Client: The target is a putative salivary lipocalin from Ixodes ricinus: MLALACVVAALLTSCDARLSREKRKELEAKSHNNTWLLFSERHTYHLLYRSNENDSFYGGNAPCVHITSLRCYSSEMLTWNQLFFKRVEKYDLYTEKYIWAHMEKFRKNFAAYDKVTFEYHLPEISGEEDFLLLFTDYRTCFTLRRLADKVHQVWMIDTKNETGIHANCHSAYEGVFEDKTGSGVKTRYYIYNEAICK

The starting minibinder is: MLEFFDSAEDRLFFLYRRVYKRNKKGVKNEEDRQEFLELLEELKENFPDFDFDSLIEDPRSDDPKENARNVFKVLKAIRSLAERYLRKQ

Consultant: All structures and effects on binding here are computed, and none has been tested experimentally.

Client: What does Asp6→Glu + Ala68→Leu + Phe72→His + Leu75→Phe do to the binder?

Consultant: It is expected to hurt, and no reliable binding position emerges. Originally, Asp6 pairs with target Arg71, Ala68 meets target Pro123, Phe72 lies against target Tyr98, His121 and Leu122, and Leu75 rests on target Trp80. Polar histidine or the bulkier replacements may disturb that packing. The starting design remains the current lead.

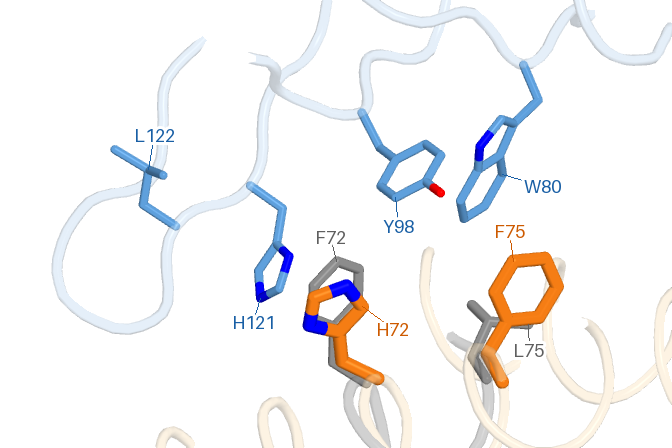
Phe72→His and Leu75→Phe near target Trp80, Tyr98, His121 and Leu122, with old side chains gray, new ones orange and target residues blue. Here and below, any dashes link polar atoms that lie close in one sampled model; only those that persist from model to model count as bonds in the text.

Client: What about Phe5→Ala + Arg69→Thr + Leu75→Val?

Consultant: Predicted affinity is lower, with the placement uncertain. Phe5 only grazes target Arg71, so the likelier costs are Arg69's salt bridge to target Glu124, which neutral threonine cannot make, and valine's shorter reach toward target Trp80.

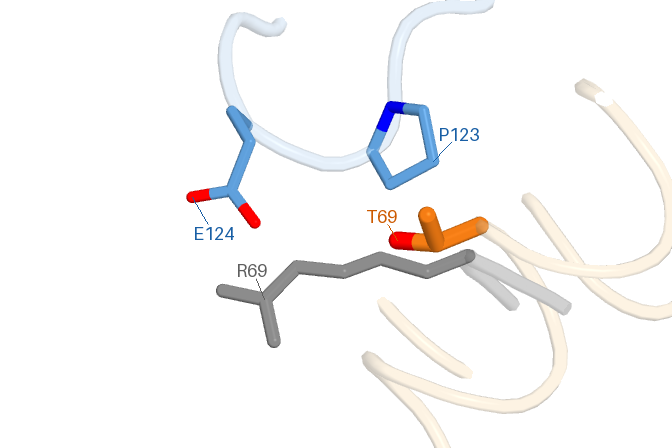
Arg69→Thr beside target Pro123 and Glu124.

Client: And Glu9→Gly + Leu75→Arg + Leu86→Glu?

Consultant: This candidate underperforms badly in silico and finds no convincing fit. Charges replace leucines that cover hydrophobic target residues: Trp80 for binder position 75, and Val8, Leu11 and Leu12 for position 86. Glycine also removes Glu9's contact with target Arg71 and may loosen the first helix.

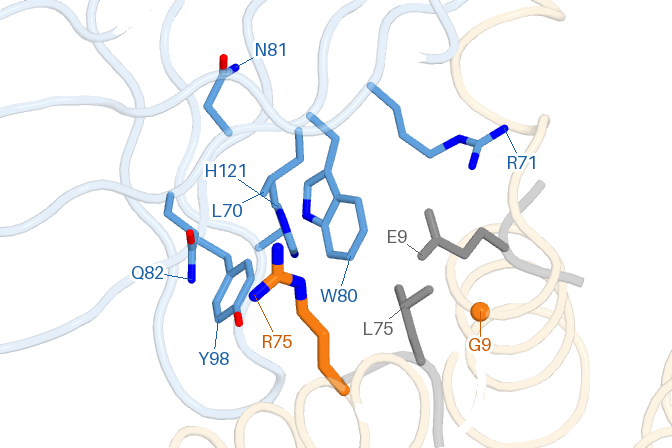
Leu75→Arg and Glu9→Gly, overlaid on the earlier pose, near target Arg71 and Trp80.

Client: How does Phe13→Asp + Phe72→Met + Leu75→Tyr + Glu83→Arg fare?

Consultant: The predicted effect is strongly negative, leaving no dependable model of the complex. Phe13 sits among target Tyr73, Leu78, Trp80 and Trp100, where a charged aspartate would probably be costly to bury. The packing of binder Phe72 and Leu75 is altered too, so the blame cannot be assigned.

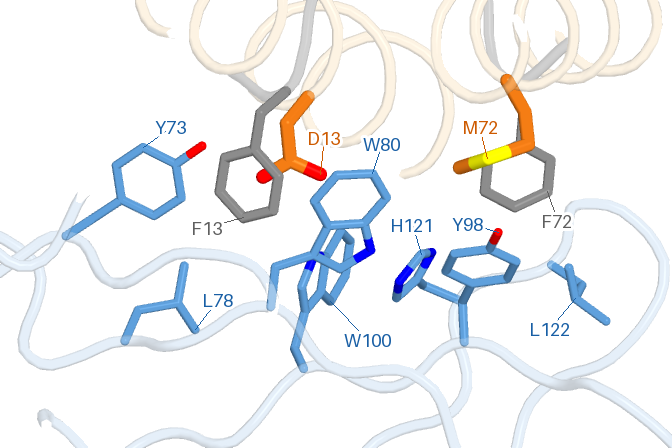
Phe13→Asp and Phe72→Met, overlaid on the earlier pose, with target Tyr73, Trp80, Tyr98 and Trp100.

Client: What happens with Asp6→Ser + Glu9→Val + Tyr16→His + Ala68→Val?

Consultant: It is predicted to improve binding and becomes the current lead. Positions 6 and 9 give up their salt bridges to target Arg71, though Val9 still leans on it. His16 loses tyrosine's contact with target Pro123 but keeps the hydrogen bond to target His121's backbone, while Val68 stays against that proline. Binder Lys21 and Lys24 gain salt bridges to target Glu119 and Glu128, which may compensate. No single change can take the credit.

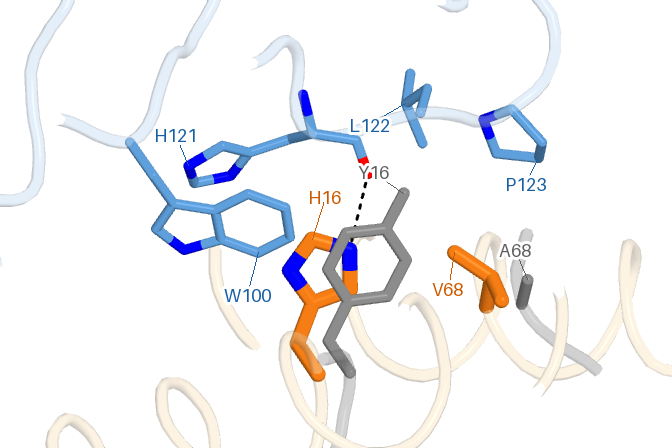
Tyr16→His and Ala68→Val beside target Trp100, His121, Leu122 and Pro123.

Client: What about Phe13→Glu + Lys24→Asn + Leu75→Lys + Arg79→Lys?

Consultant: Predicted affinity is far lower than the current lead's, and the binder has no settled placement. Both hydrophobic residues, Phe13 and Leu75, become charged beside target Trp80, a plausible cause. Asparagine also cannot keep Lys24's salt bridges, and lysine may miss Arg79's hydrogen bond to target Tyr98.

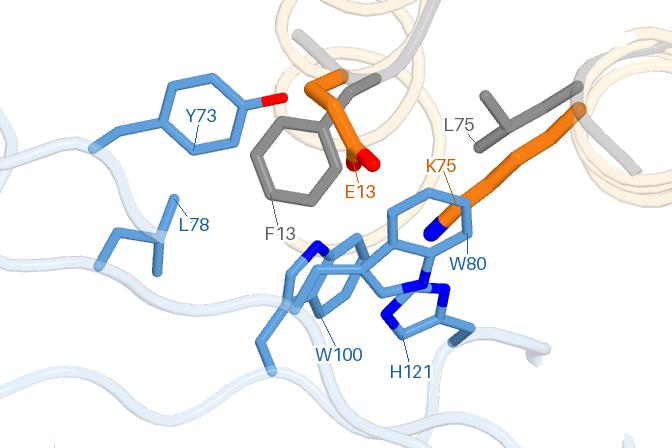
Phe13→Glu and Leu75→Lys, overlaid on the earlier pose, near target Tyr73, Leu78, Trp80 and Trp100.

Client: And Asp10→Gln + Arg69→Asn + Leu75→Ser?

Consultant: These changes are expected to hurt greatly, and the docking becomes unreliable. Asp10 forms a salt bridge with target Arg71 and a hydrogen bond with target Tyr73, while Arg69 pairs with target Glu124. Neutral amides cannot preserve those charge pairs, and small, polar serine probably covers target Trp80 poorly.

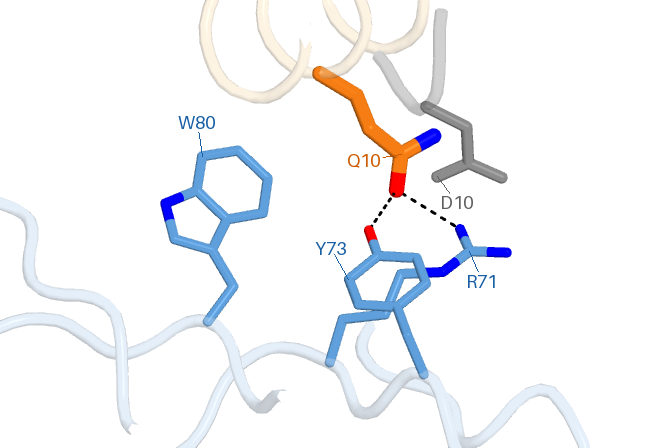
Asp10→Gln with target Arg71, Tyr73 and Trp80.

Client: How does Ser6→Val + Asp10→Ser + Tyr20→Glu + Leu75→Phe compare?

Consultant: It underperforms by a wide margin in silico, with no trustworthy arrangement. Tyr20 lies against target Trp100, Glu119, His121 and Leu122, so glutamate would remove a ring and put like charges together. Asp10's salt bridge goes as well, and phenylalanine may fit target Trp80 less well than leucine.

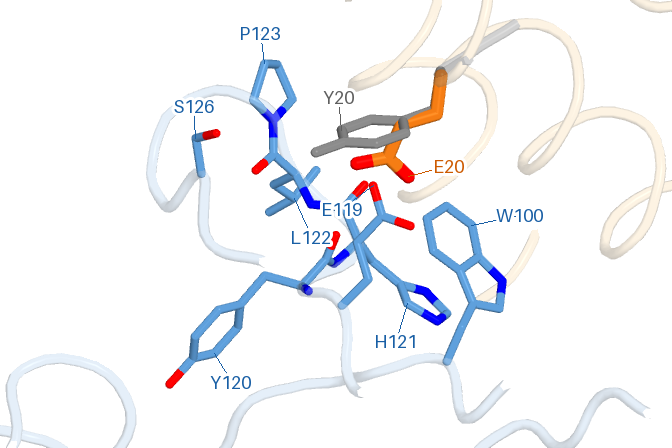
Tyr20→Glu, overlaid on the earlier pose, near target Trp100, Glu119, His121 and Leu122.

Client: What does Phe14→Ile + Arg17→Tyr + Arg79→Ser do?

Consultant: It is predicted to impair binding, and the binder shifts. Ile14 keeps target Tyr73 but loses target Glu76. Tyr17 retains target Leu78 and Trp100 and adds His102, but gives up the salt bridge to Glu119. Ser79 leaves target Leu70, Trp80 and Tyr98 for Leu4 and Val7. Despite some new contacts, binder Phe13 slips off target Leu78 and binder Tyr20 off target Trp100, suggesting looser central packing.

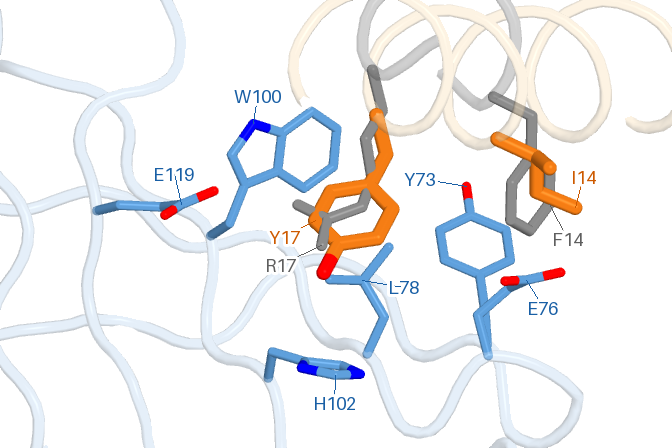
Arg17→Tyr and Phe14→Ile with target Tyr73, Glu76, Leu78, Trp100, His102 and Glu119.

Client: What about His16→Trp + Arg17→Ala + Lys21→Tyr + Phe72→Ser?

Consultant: The predicted effect is sharply negative, and no clear binding mode survives. Alanine and serine probably leave gaps where Arg17 covers target Leu78 and Trp100 and Phe72 covers target Tyr98 and Leu122. Positions 17 and 21 can no longer form salt bridges to target Glu119, and tryptophan may crowd target His121.

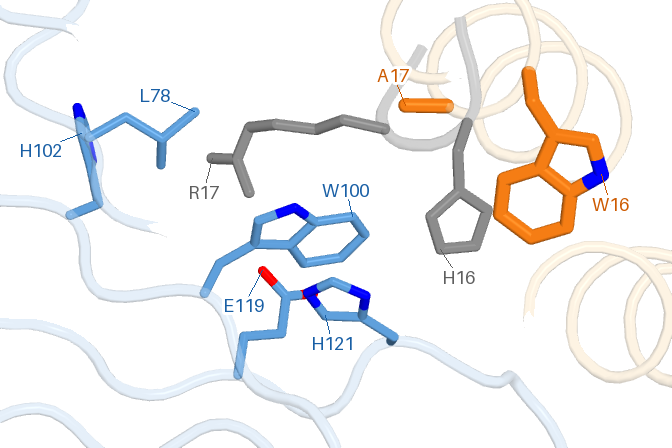
Arg17→Ala and His16→Trp, overlaid on the earlier pose, near target Leu78, Trp100, Glu119 and His121.

Client: And Glu3→Trp + Phe13→Gln + Phe72→Tyr + Glu83→Asp?

Consultant: Predicted affinity is lower. Gln13 hydrogen-bonds to target Tyr73 and Trp80 but loses target Leu78, and Tyr72 holds only target Leu122. As the binder moves, its His16 and Tyr20 leave target Trp100. The new hydrogen bonds apparently do not repay the lost packing. Positions 3 and 83 make no lasting contact before or after.

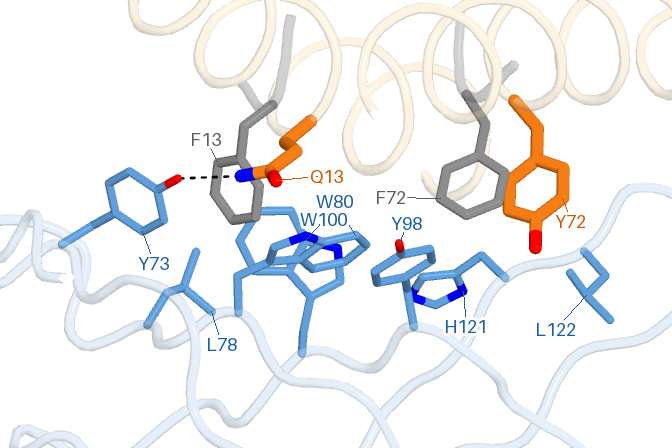
Phe13→Gln and Phe72→Tyr among target Tyr73, Leu78, Trp80, Tyr98, Trp100 and Leu122.

Client: How does Ser6→Leu + His16→Phe + Tyr20→Trp fare?

Consultant: It is predicted to impair binding severely, leaving the binder's position unresolved. Phenylalanine cannot make His16's side-chain hydrogen bonds, and tyrosine and histidine both reach target His121's backbone from here, so a polar ring may matter. Tryptophan could be too large for Tyr20's space beside target Trp100 and Leu122. Ser6 makes only faint contact in the current lead.

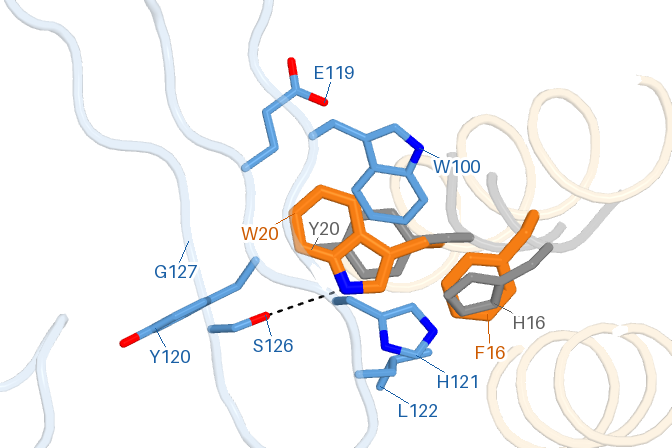
Tyr20→Trp and His16→Phe near target Trp100, Glu119, His121 and Leu122.

Client: What happens with Ala8→Met + Arg17→Lys + Arg79→Tyr?

Consultant: This candidate strongly outperforms the current lead in silico and replaces it. Tyr79 trades arginine's contacts with target Leu70 and Tyr98 for target Leu12, while keeping Trp80. A neutral ring plausibly suits that hydrophobic surface better. Lys17 still covers target Leu78 and Trp100, without the salt bridge to Glu119, and Met8 makes no steady contact. The binder shifts, bringing its Phe72 onto target Trp80 and its Glu83 onto target Leu4 and Val8, so the gain may be shared.

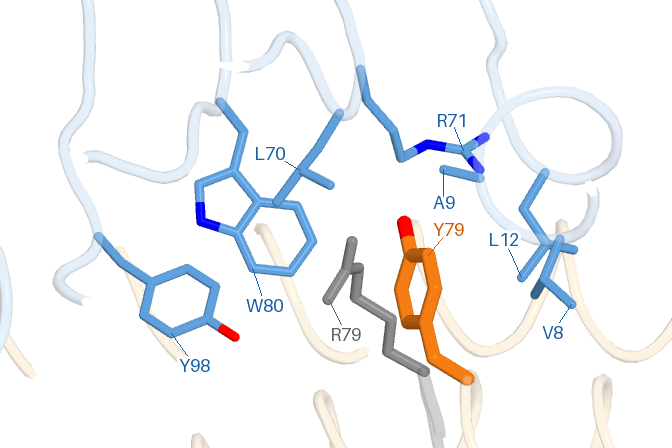
Arg79→Tyr with target Leu12, Leu70, Trp80 and Tyr98.

Client: What about Phe14→Tyr + Arg69→Glu + Tyr79→Asp + Glu83→Arg?

Consultant: It is expected to hurt considerably. Glu69 faces target Glu124, replacing a salt bridge with likely repulsion. Asp79 loses target Leu12 and Trp80, and Arg83 leaves target Leu4 and Val8. Tyr14 gains a hydrogen bond to target Asp16, but the binder is displaced and its Asp10 loses the hydrogen bond to target Tyr73.

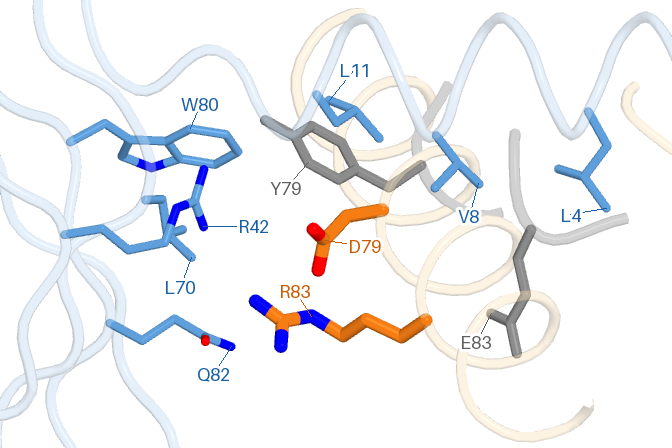
Tyr79→Asp and Glu83→Arg near target Leu4, Val8, Leu11, Leu70 and Trp80.

Client: And Ser7→Glu + Arg33→Lys + Lys73→Asn + Ala82→Phe?

Consultant: The predicted effect is positive, making this the current lead. The changed residues' contacts hardly explain it: positions 7, 33 and 73 have no steady hold on the target, and Phe82 only brushes target Leu11 and Arg71, as alanine did Val8 and Leu12. The benefit may be indirect. Binder Tyr79 moves from target Leu12 to Leu70 and hydrogen-bonds to its backbone, while binder Leu86 takes over target Val8 from binder Glu83.

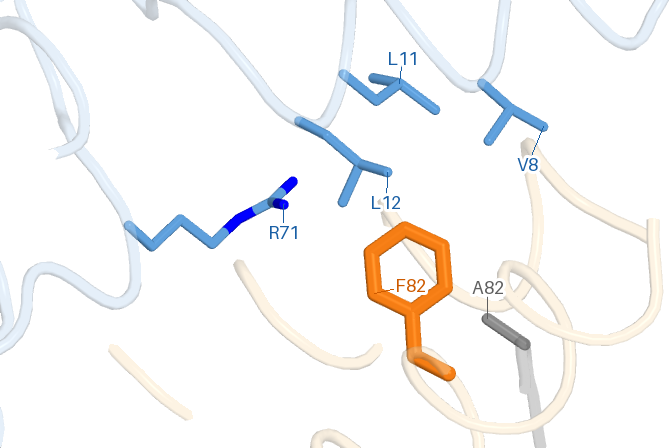
Ala82→Phe beside target Val8, Leu11, Leu12 and Arg71.

Client: Which design is best overall?

Consultant: That last candidate, with a confidently modeled interface and predicted affinity far higher than at the start: MLEFFSEMVDRLFFLHKRVYKRNKKGVKNEEDKQEFLELLEELKENFPDFDFDSLIEDPRSDDPKENVRNVFNVLKAIYSLFERYLRKQ

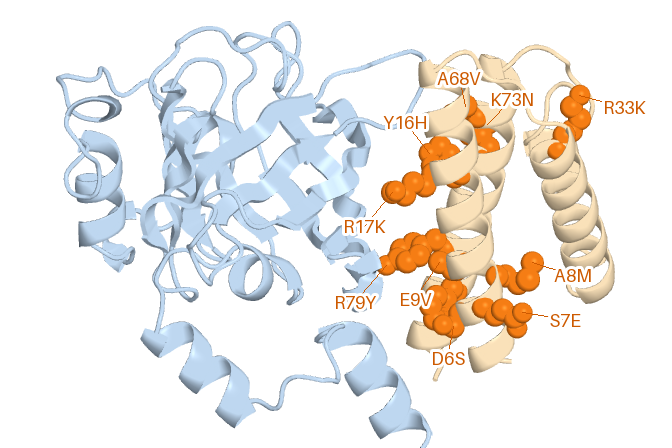
The final complex, with the target pale blue, the binder pale orange and side chains that differ from the start as orange spheres.

Client: What does this target want from a binder?

Consultant: The predictions favor a hydrophobic center, built from the binder's first and third helices, over target Tyr73, Leu78, Trp80, Tyr98 and Trp100. On the binder, that means phenylalanine at 13 and 72, leucine at 75, tyrosine at 20 and 79, and a long side chain such as lysine at 17. Binder Phe14 extends the packing along target Tyr73, Val68 covers target Pro123, and Leu2 and Leu86 meet the target's N-terminal helix.

Around that center, they favor matched polar partners: binder Asp10 for target Arg71 and Tyr73, binder His16 for target His121, binder Lys21 and Lys24 for target Glu119, and binder Arg69 for target Glu124. Acids at binder positions 6 and 9 appear dispensable.

They disfavor charged or small polar residues at binder positions 13, 72 and 75, and acids at 20, 69 and 79. Extra bulk is no sure gain either, since every candidate replacing Leu75 underperforms in silico, even with an aromatic ring. Because the changes always come in groups, each of these preferences remains an inference.